A glutamate on a helix of the target, a VOC family protein from Bacteroidota, lies amid the site that this nanobody is modelled to cover, with other acidic residues and a few hydrophobic side chains nearby. All structures here are computed, and each change in binding is a prediction model's assessment of the interface, not a measurement.

Target sequence: MAVPYKPAGFHNVTACTRVEDAPGCVAFLKRVFDAQDEGPELRNVKKDDGSFHVAEVKIGDTIIMVFQANEQWQAQPFSVYLYVEDCDLVYERAIANGAMSLMEPADLFYGDRNGGIRDAWGNEWWIATHKEDVSLGELAKRENAMRS

Starting nanobody: QVQLQESGGGLVQAGGSLRLSCAASGRTDDIQLMGWFRQAPGKEREFVAAIFTATDRPKYVDSVKGRFTISRDNSKNTVYLEMNSLKPEDTAVYYCGASTTLTGSYSKPEYYDYWGQGTQVTVSS

The predicted pose of the binder on its target:
Amino acid sequence: MAVPYKPAGFHNVTACTRVEDAPGCVAFLKRVFDAQDEGPELRNVKKDDGSFHVAEVKIGDTIIMVFQANEQWQAQPFSVYLYVEDCDLVYERAIANGAMSLMEPADLFYGDRNGGIRDAWGNEWWIATHKEDVSLGELAKRENAMRS
Amino acid sequence: QVQLQESGGGLVQAGGSLRLSCAASGRTDDIQLMGWFRQAPGKEREFVAAIFTATDRPKYVDSVKGRFTISRDNSKNTVYLEMNSLKPEDTAVYYCGASTTLTGSYSKPEYYDYWGQGTQVTVSS
Repeated sequence: MAVPYKPAGFHNVTACTRVEDAPGCVAFLKRVFDAQDEGPELRNVKKDDGSFHVAEVKIGDTIIMVFQANEQWQAQPFSVYLYVEDCDLVYERAIANGAMSLMEPADLFYGDRNGGIRDAWGNEWWIATHKEDVSLGELAKRENAMRS
Repeated sequence: QVQLQESGGGLVQAGGSLRLSCAASGRTDDIQLMGWFRQAPGKEREFVAAIFTATDRPKYVDSVKGRFTISRDNSKNTVYLEMNSLKPEDTAVYYCGASTTLTGSYSKPEYYDYWGQGTQVTVSS
């Protein structure tokens, strides 16, 4: 029987970041976002020589990939939108662990509370908590009021 | 270890004001969160306000927003709670808490590592 085209635990799109100090980045994700780098759905193999190529890490329900940059595959950080239970707490934890603020947490017109940070590897994380389901009609009304 | 010392409690008429202080001593470099909780007789300790030491950003329980202000003096490792427009239902023992981690929640007492002895606030009608 053929294996499924997509491994268990993955979605059809997986975010990938490529950074100069991938081990340090993974440690940051574990401290700040409770990222897990062990588990049955993760394909991480410990190398005897200590080399690092890629890590799969799970944040909440989603696996992302962290690649070690090199001369051929230079750094290419990502920008992602991350839902957490308490975005104020996670934003503060990011800053305490060396991230730069891009935007302090605020309630936004589309129903999320959101704050933005840039980590030491250049990745942008827009850390959010969903607060309100906003209908399409109300969303359009709010957006027009902001632009006037 | 961190030691917390509250002060500034007392008796005040409804509508009045008090300023509570919480001085931290010991290994204060590791403190990432300081907060105020209160406990009325027969009730659980409830969240009032907190401040994150990395940013000095405050959080409040809804019932005190606009009336209470939490602030911090870095040079003194001291956190203040300015309480205005006090109501009889604000009557409680007020406790200062501190945490060296930002895990779980800022609004639940189980995530605070250190506590002061408490200071009584009594608001008469």

Residues are numbered sequentially along each chain, not by an antibody scheme. The glutamate is Glu92, and its helix also carries Asp88, Leu89, Arg93, Ile95 and Ala96. Target loops supply Asp86, Glu104 and Pro105, and a strand supplies Arg113. Each design is made from and compared with the working design, the best so far.

In design 1, T55V with R57K makes predicted binding much weaker. In the starting CDR2, Thr55 hydrogen-bonds to the target's Glu92 and rests against Ile95, while Arg57 forms salt bridges with Asp88, Glu92 and Glu104. Valine lacks the hydroxyl, and lysine keeps the charge but cannot spread hydrogen bonds as widely as arginine. Either loss could matter, but the variant has no reliable pose to inspect, and it is dropped.

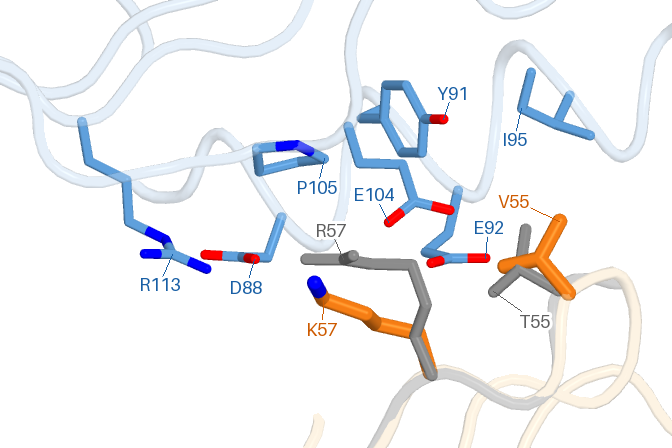
R57K and T55V overlaid on the earlier pose near the target's Asp88, Glu92, Ile95 and Glu104, with old side chains gray, new ones orange and target residues blue. In every panel, a dashed line is a polar contact in that particular model; a bond that most other predictions lack is treated as absent in the text.

Predicted binding with L102I, design 2, improves. At this CDR3 position, isoleucine keeps leucine's packing against the target's Leu89, Glu92 and Arg93, and its backbone hydrogen bond to Arg93. The differences lie elsewhere in the nanobody: Thr103 gains a backbone hydrogen bond to Arg93, Gln32 reaches Ala96, and Arg57 trades packing on Pro105 for packing on Glu92. The β-branched side chain may seat the loop better along the helix. This becomes the working design.

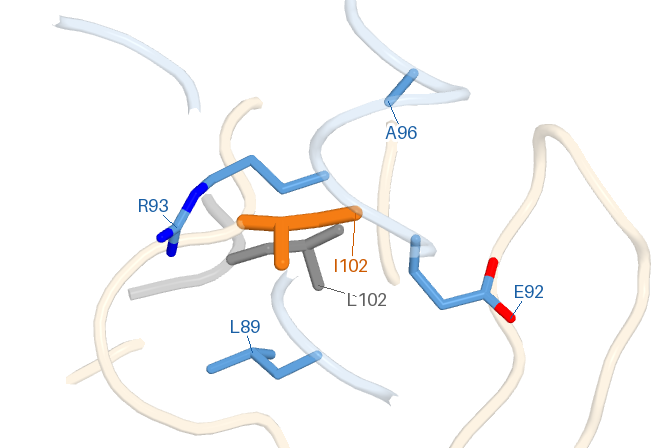
L102I beside the target's Leu89, Glu92, Arg93 and Ala96.

The R57L variant, design 3, is expected to bind the target less well. Leucine still lies against the target's Glu92 but gives up the salt bridges to Asp88, Glu92 and Glu104. The nanobody's Thr55 also leaves Ile95, although Phe52 gains contact with Leu89. Removing the positive charge near the target's Arg113 evidently does not make up for leaving the acidic cluster without its partner. Arg57 stays.

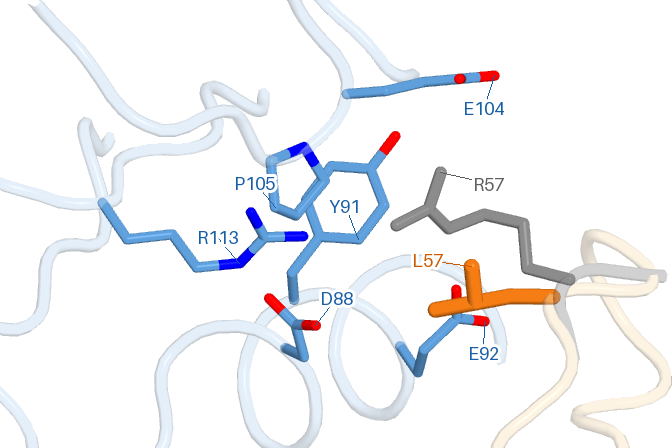
R57L among the target's Asp88, Glu92, Glu104 and Arg113.

In design 4, I102L with T103S makes computed binding weaker. Leu102 keeps the local contacts of isoleucine, but Ser103 only grazes the target's Leu89 and Arg93, without the backbone hydrogen bond that threonine had. The other gains of design 2 also vanish, as packing shifts back toward the starting arrangement. The return to leucine could account for this by itself, so the part played by serine is unclear. Neither is kept.

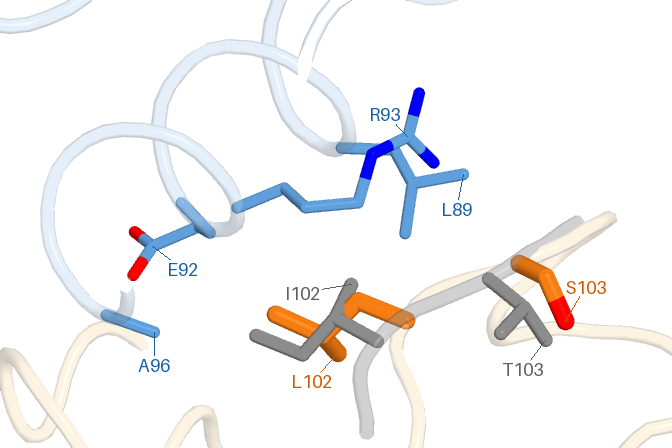
I102L and T103S near the target's Leu89, Glu92 and Arg93.

Modelled binding with A54P and K59G, design 5, worsens sharply. In CDR2, Ala54 only brushes the target's Ile95 and Ala96, whereas Lys59 forms a salt bridge with Asp88. Glycine removes that charge and loosens the backbone, and proline restricts the loop just before Thr55. No dependable pose emerges to distinguish these effects, and both mutations are discarded.

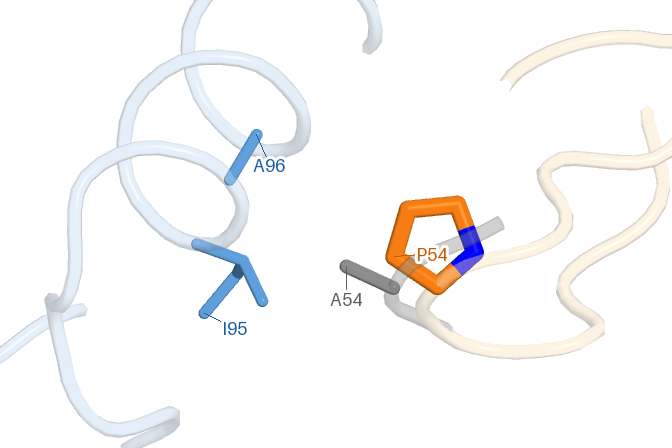
A54P beside the target's Ile95 and Ala96.

The variant with R57Y and G104W, design 6, is predicted to bind far worse. Tyrosine cannot replace the nanobody's Arg57 in its salt bridges. Tryptophan adds great bulk in CDR3, where Gly104 sits just at the edge of the target's Leu89. Lost charge and crowding are both plausible causes, but the complex cannot be modelled with confidence. The working design is unchanged.

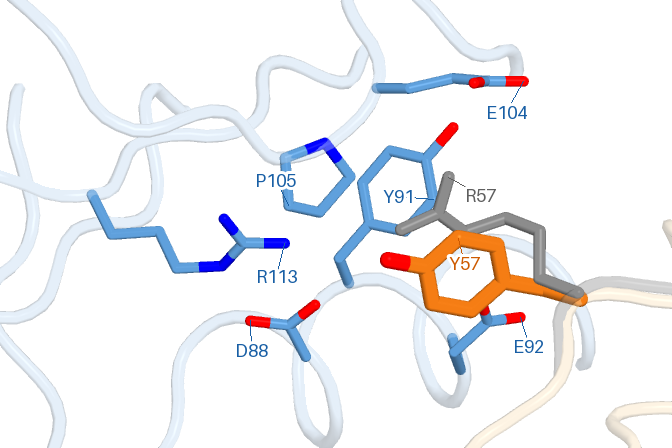
R57Y overlaid on the earlier pose near the target's Asp88, Glu92 and Glu104.

In design 7, M34V with A54K makes predicted binding stronger. Position 34, in CDR1, has no consistent target contact as either residue, so any effect there is probably indirect. Lys54 packs against the target's Ala96, which alanine scarcely reached. It forms no salt bridge, so its long aliphatic stem may be the useful part. The gain cannot be assigned to either mutation alone, and both enter the working design.

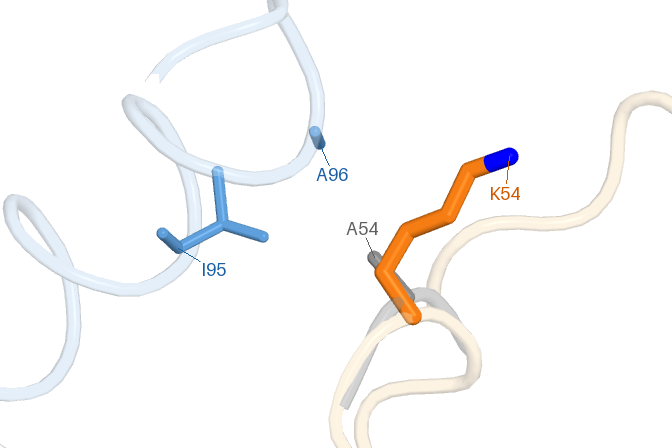
A54K next to the target's Ile95 and Ala96.

Computed binding with F52L, design 8, falls steeply. Phe52, in CDR2, packs against the target's Glu92, and with leucine the nanobody no longer settles into a credible pose. Since leucine is also hydrophobic, the ring's size and flat shape probably matter, whether for covering the glutamate or for supporting the binder's own loop. Phe52 is retained.

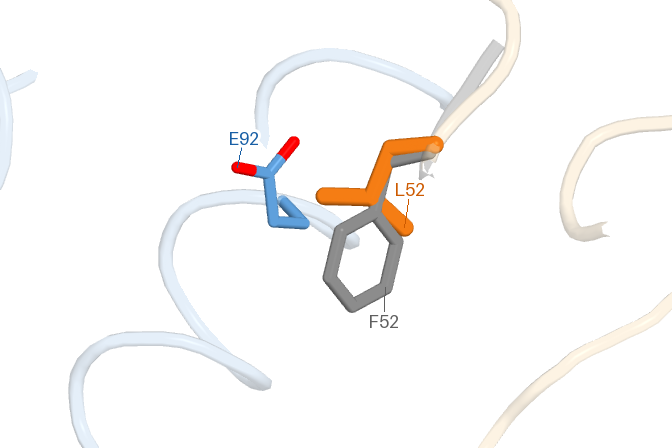
F52L overlaid on the earlier pose at the target's Glu92.

The variant with R57F and G104D, design 9, is expected to bind much less well. Phenylalanine removes the nanobody's charge from the cluster of Asp88, Glu92 and Glu104. Aspartate adds a side chain and a negative charge where glycine skirted the target's Leu89 and Arg93. Both could be unfavorable on a largely acidic surface, though the pose is too uncertain to say. The pair is dropped.

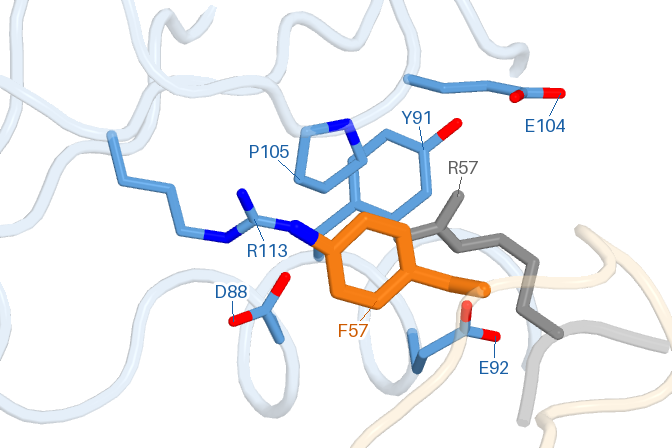
R57F facing the target's Asp88, Glu92 and Glu104.

In design 10, F52L with Y106K makes modelled binding far weaker. The ring over the target's Glu92 is lost again, together with a CDR3 tyrosine that lightly touches Asp86 and Leu89. No reliable pose results. F52L alone has the same outcome, so this shows only that Lys106 does not rescue it. Neither is carried forward.

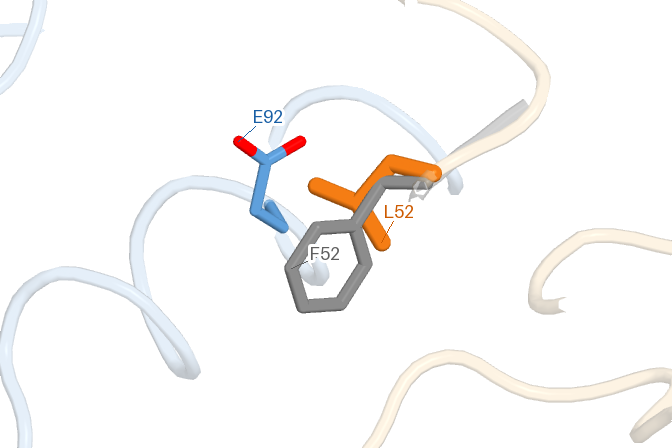
F52L overlaid on the earlier pose beside the target's Glu92.

Predicted binding with R57K and T103I, design 11, worsens greatly. The nanobody's Thr103 bonds to the target's Arg93 through the backbone, which isoleucine could in principle still do, but no trustworthy pose is found. R57K is shared with design 1, suggesting that charge alone does not replace arginine's broad guanidinium group. Lysine has a companion mutation both times, so this remains an inference. The working design stands.

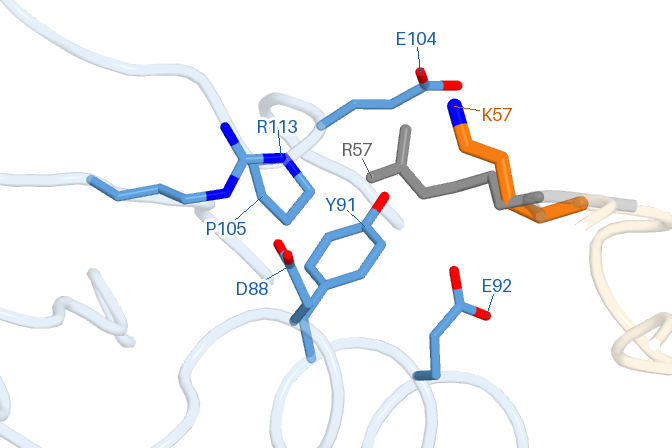
R57K near the target's Asp88, Glu92, Glu104 and Arg113.

The variant with F52Q and I102L, design 12, binds far worse in the prediction. Glutamine puts a flexible polar chain in place of the ring on the target's Glu92, and leucine undoes the earlier gain at binder position 102. The pose becomes unreliable. Leu102 permits a defined complex in the starting design, so the loss of the ring is the likelier cause. Both are set aside.

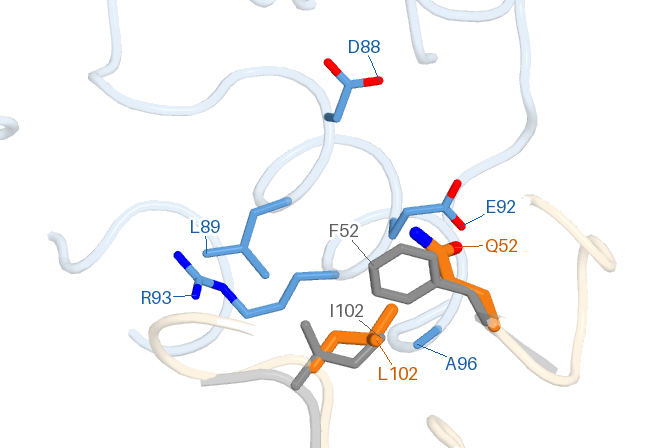
F52Q and I102L overlaid on the earlier pose near the target's Leu89, Glu92 and Arg93.

In design 13, Y106K alone makes predicted binding much weaker. Yet lysine forms a salt bridge with the target's Asp86, which tyrosine only skimmed. The nanobody's Phe52 also gains packing on Leu89, and Ile102 a backbone hydrogen bond to Arg93. These contacts do not explain the result. The tyrosine may help shape CDR3, and an exposed salt bridge often contributes little. Tyr106 stays.

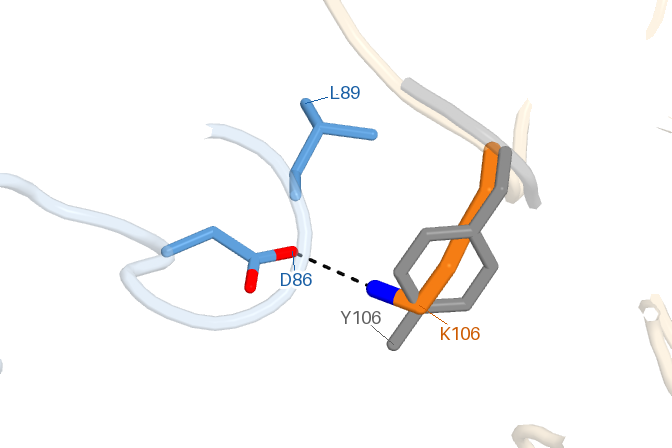
Y106K beside the target's Asp86 and Leu89.

Computed binding with T101E and T103R, design 14, improves. Position 101 of CDR3 makes no lasting target contact before or after, and Arg103 keeps threonine's backbone hydrogen bond to the target's Arg93. The contacts therefore offer no explanation, although the new charges might stabilize the loop or alter longer-range electrostatics. The two mutations join the working design together.

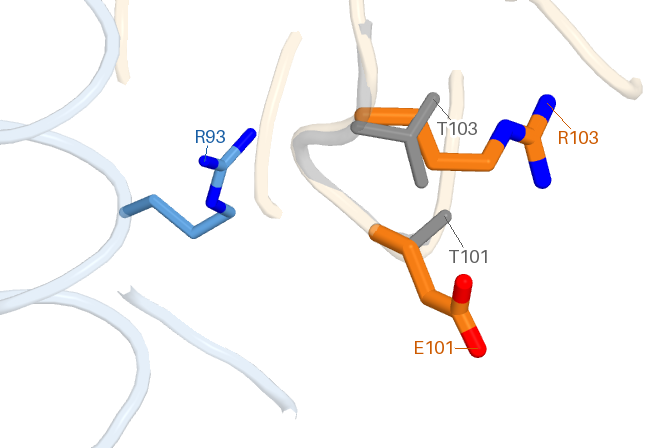
T101E and T103R near the target's Arg93.

The variant with F52L and G104L, design 15, is predicted to bind much worse. It removes the ring from the target's Glu92 and places a bulky side chain where glycine lay close to Leu89 and Arg93. Its pose is unresolved. Because F52L suffices for such a loss, little can be concluded about Leu104, and neither is kept.

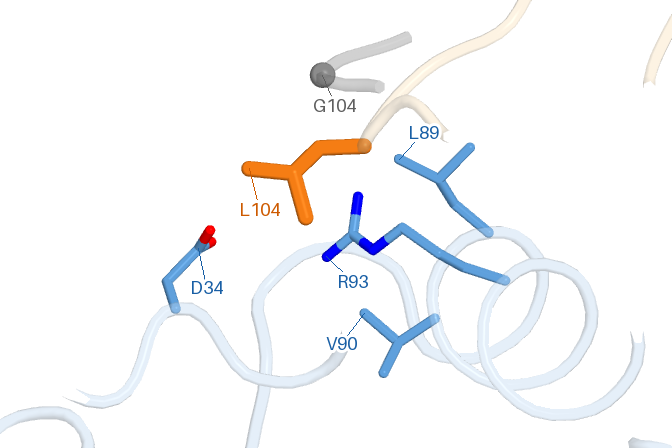
G104L overlaid on the earlier pose near the target's Leu89, Val90 and Arg93.

The best design overall is design 14, which carries M34V, A54K, T101E, L102I and T103R. Its interface is modelled with confidence, and it is predicted to bind far better than the starting nanobody.

Final nanobody: QVQLQESGGGLVQAGGSLRLSCAASGRTDDIQLVGWFRQAPGKEREFVAAIFTKTDRPKYVDSVKGRFTISRDNSKNTVYLEMNSLKPEDTAVYYCGASTEIRGSYSKPEYYDYWGQGTQVTVSS

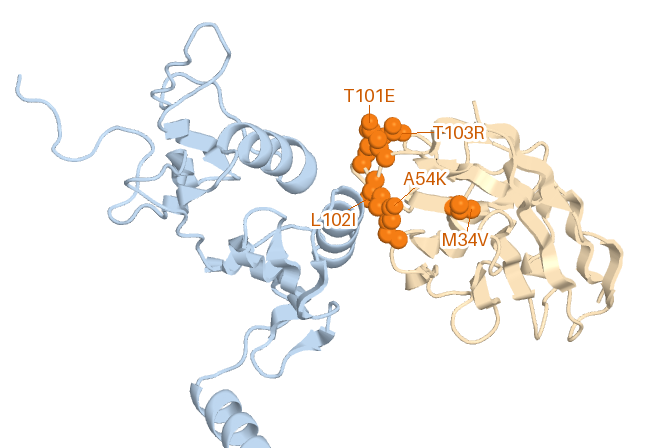
The final complex, with the target pale blue, the binder pale orange and side chains that differ from the start as orange spheres.

For this target, the predictions favor a binder that surrounds Glu92 and pairs with its acidic neighbors. In CDR2, that means arginine at 57 to bridge Asp88, Glu92 and Glu104, and phenylalanine at 52 to cover Glu92. The hydroxyl of Thr55 at Glu92 and the charge of Lys59 at Asp88 also appear worth keeping, although neither is tested alone. In CDR3, isoleucine is preferred to leucine at 102, against Leu89, Glu92 and Arg93, and position 103 bonds to Arg93 through the backbone as either threonine or arginine. The binder's Gln32 and Lys54 extend the packing to Ala96.

The predictions argue against replacing the binder's Arg57 or Phe52, even with chemically similar residues, and against trading Tyr106 for lysine to gain a salt bridge. Keeping the binder's Gly104 is prudent, though its replacements all accompany other suspect mutations. The modelled gains come from changes around the CDR2 core that leave its ring and salt bridges intact.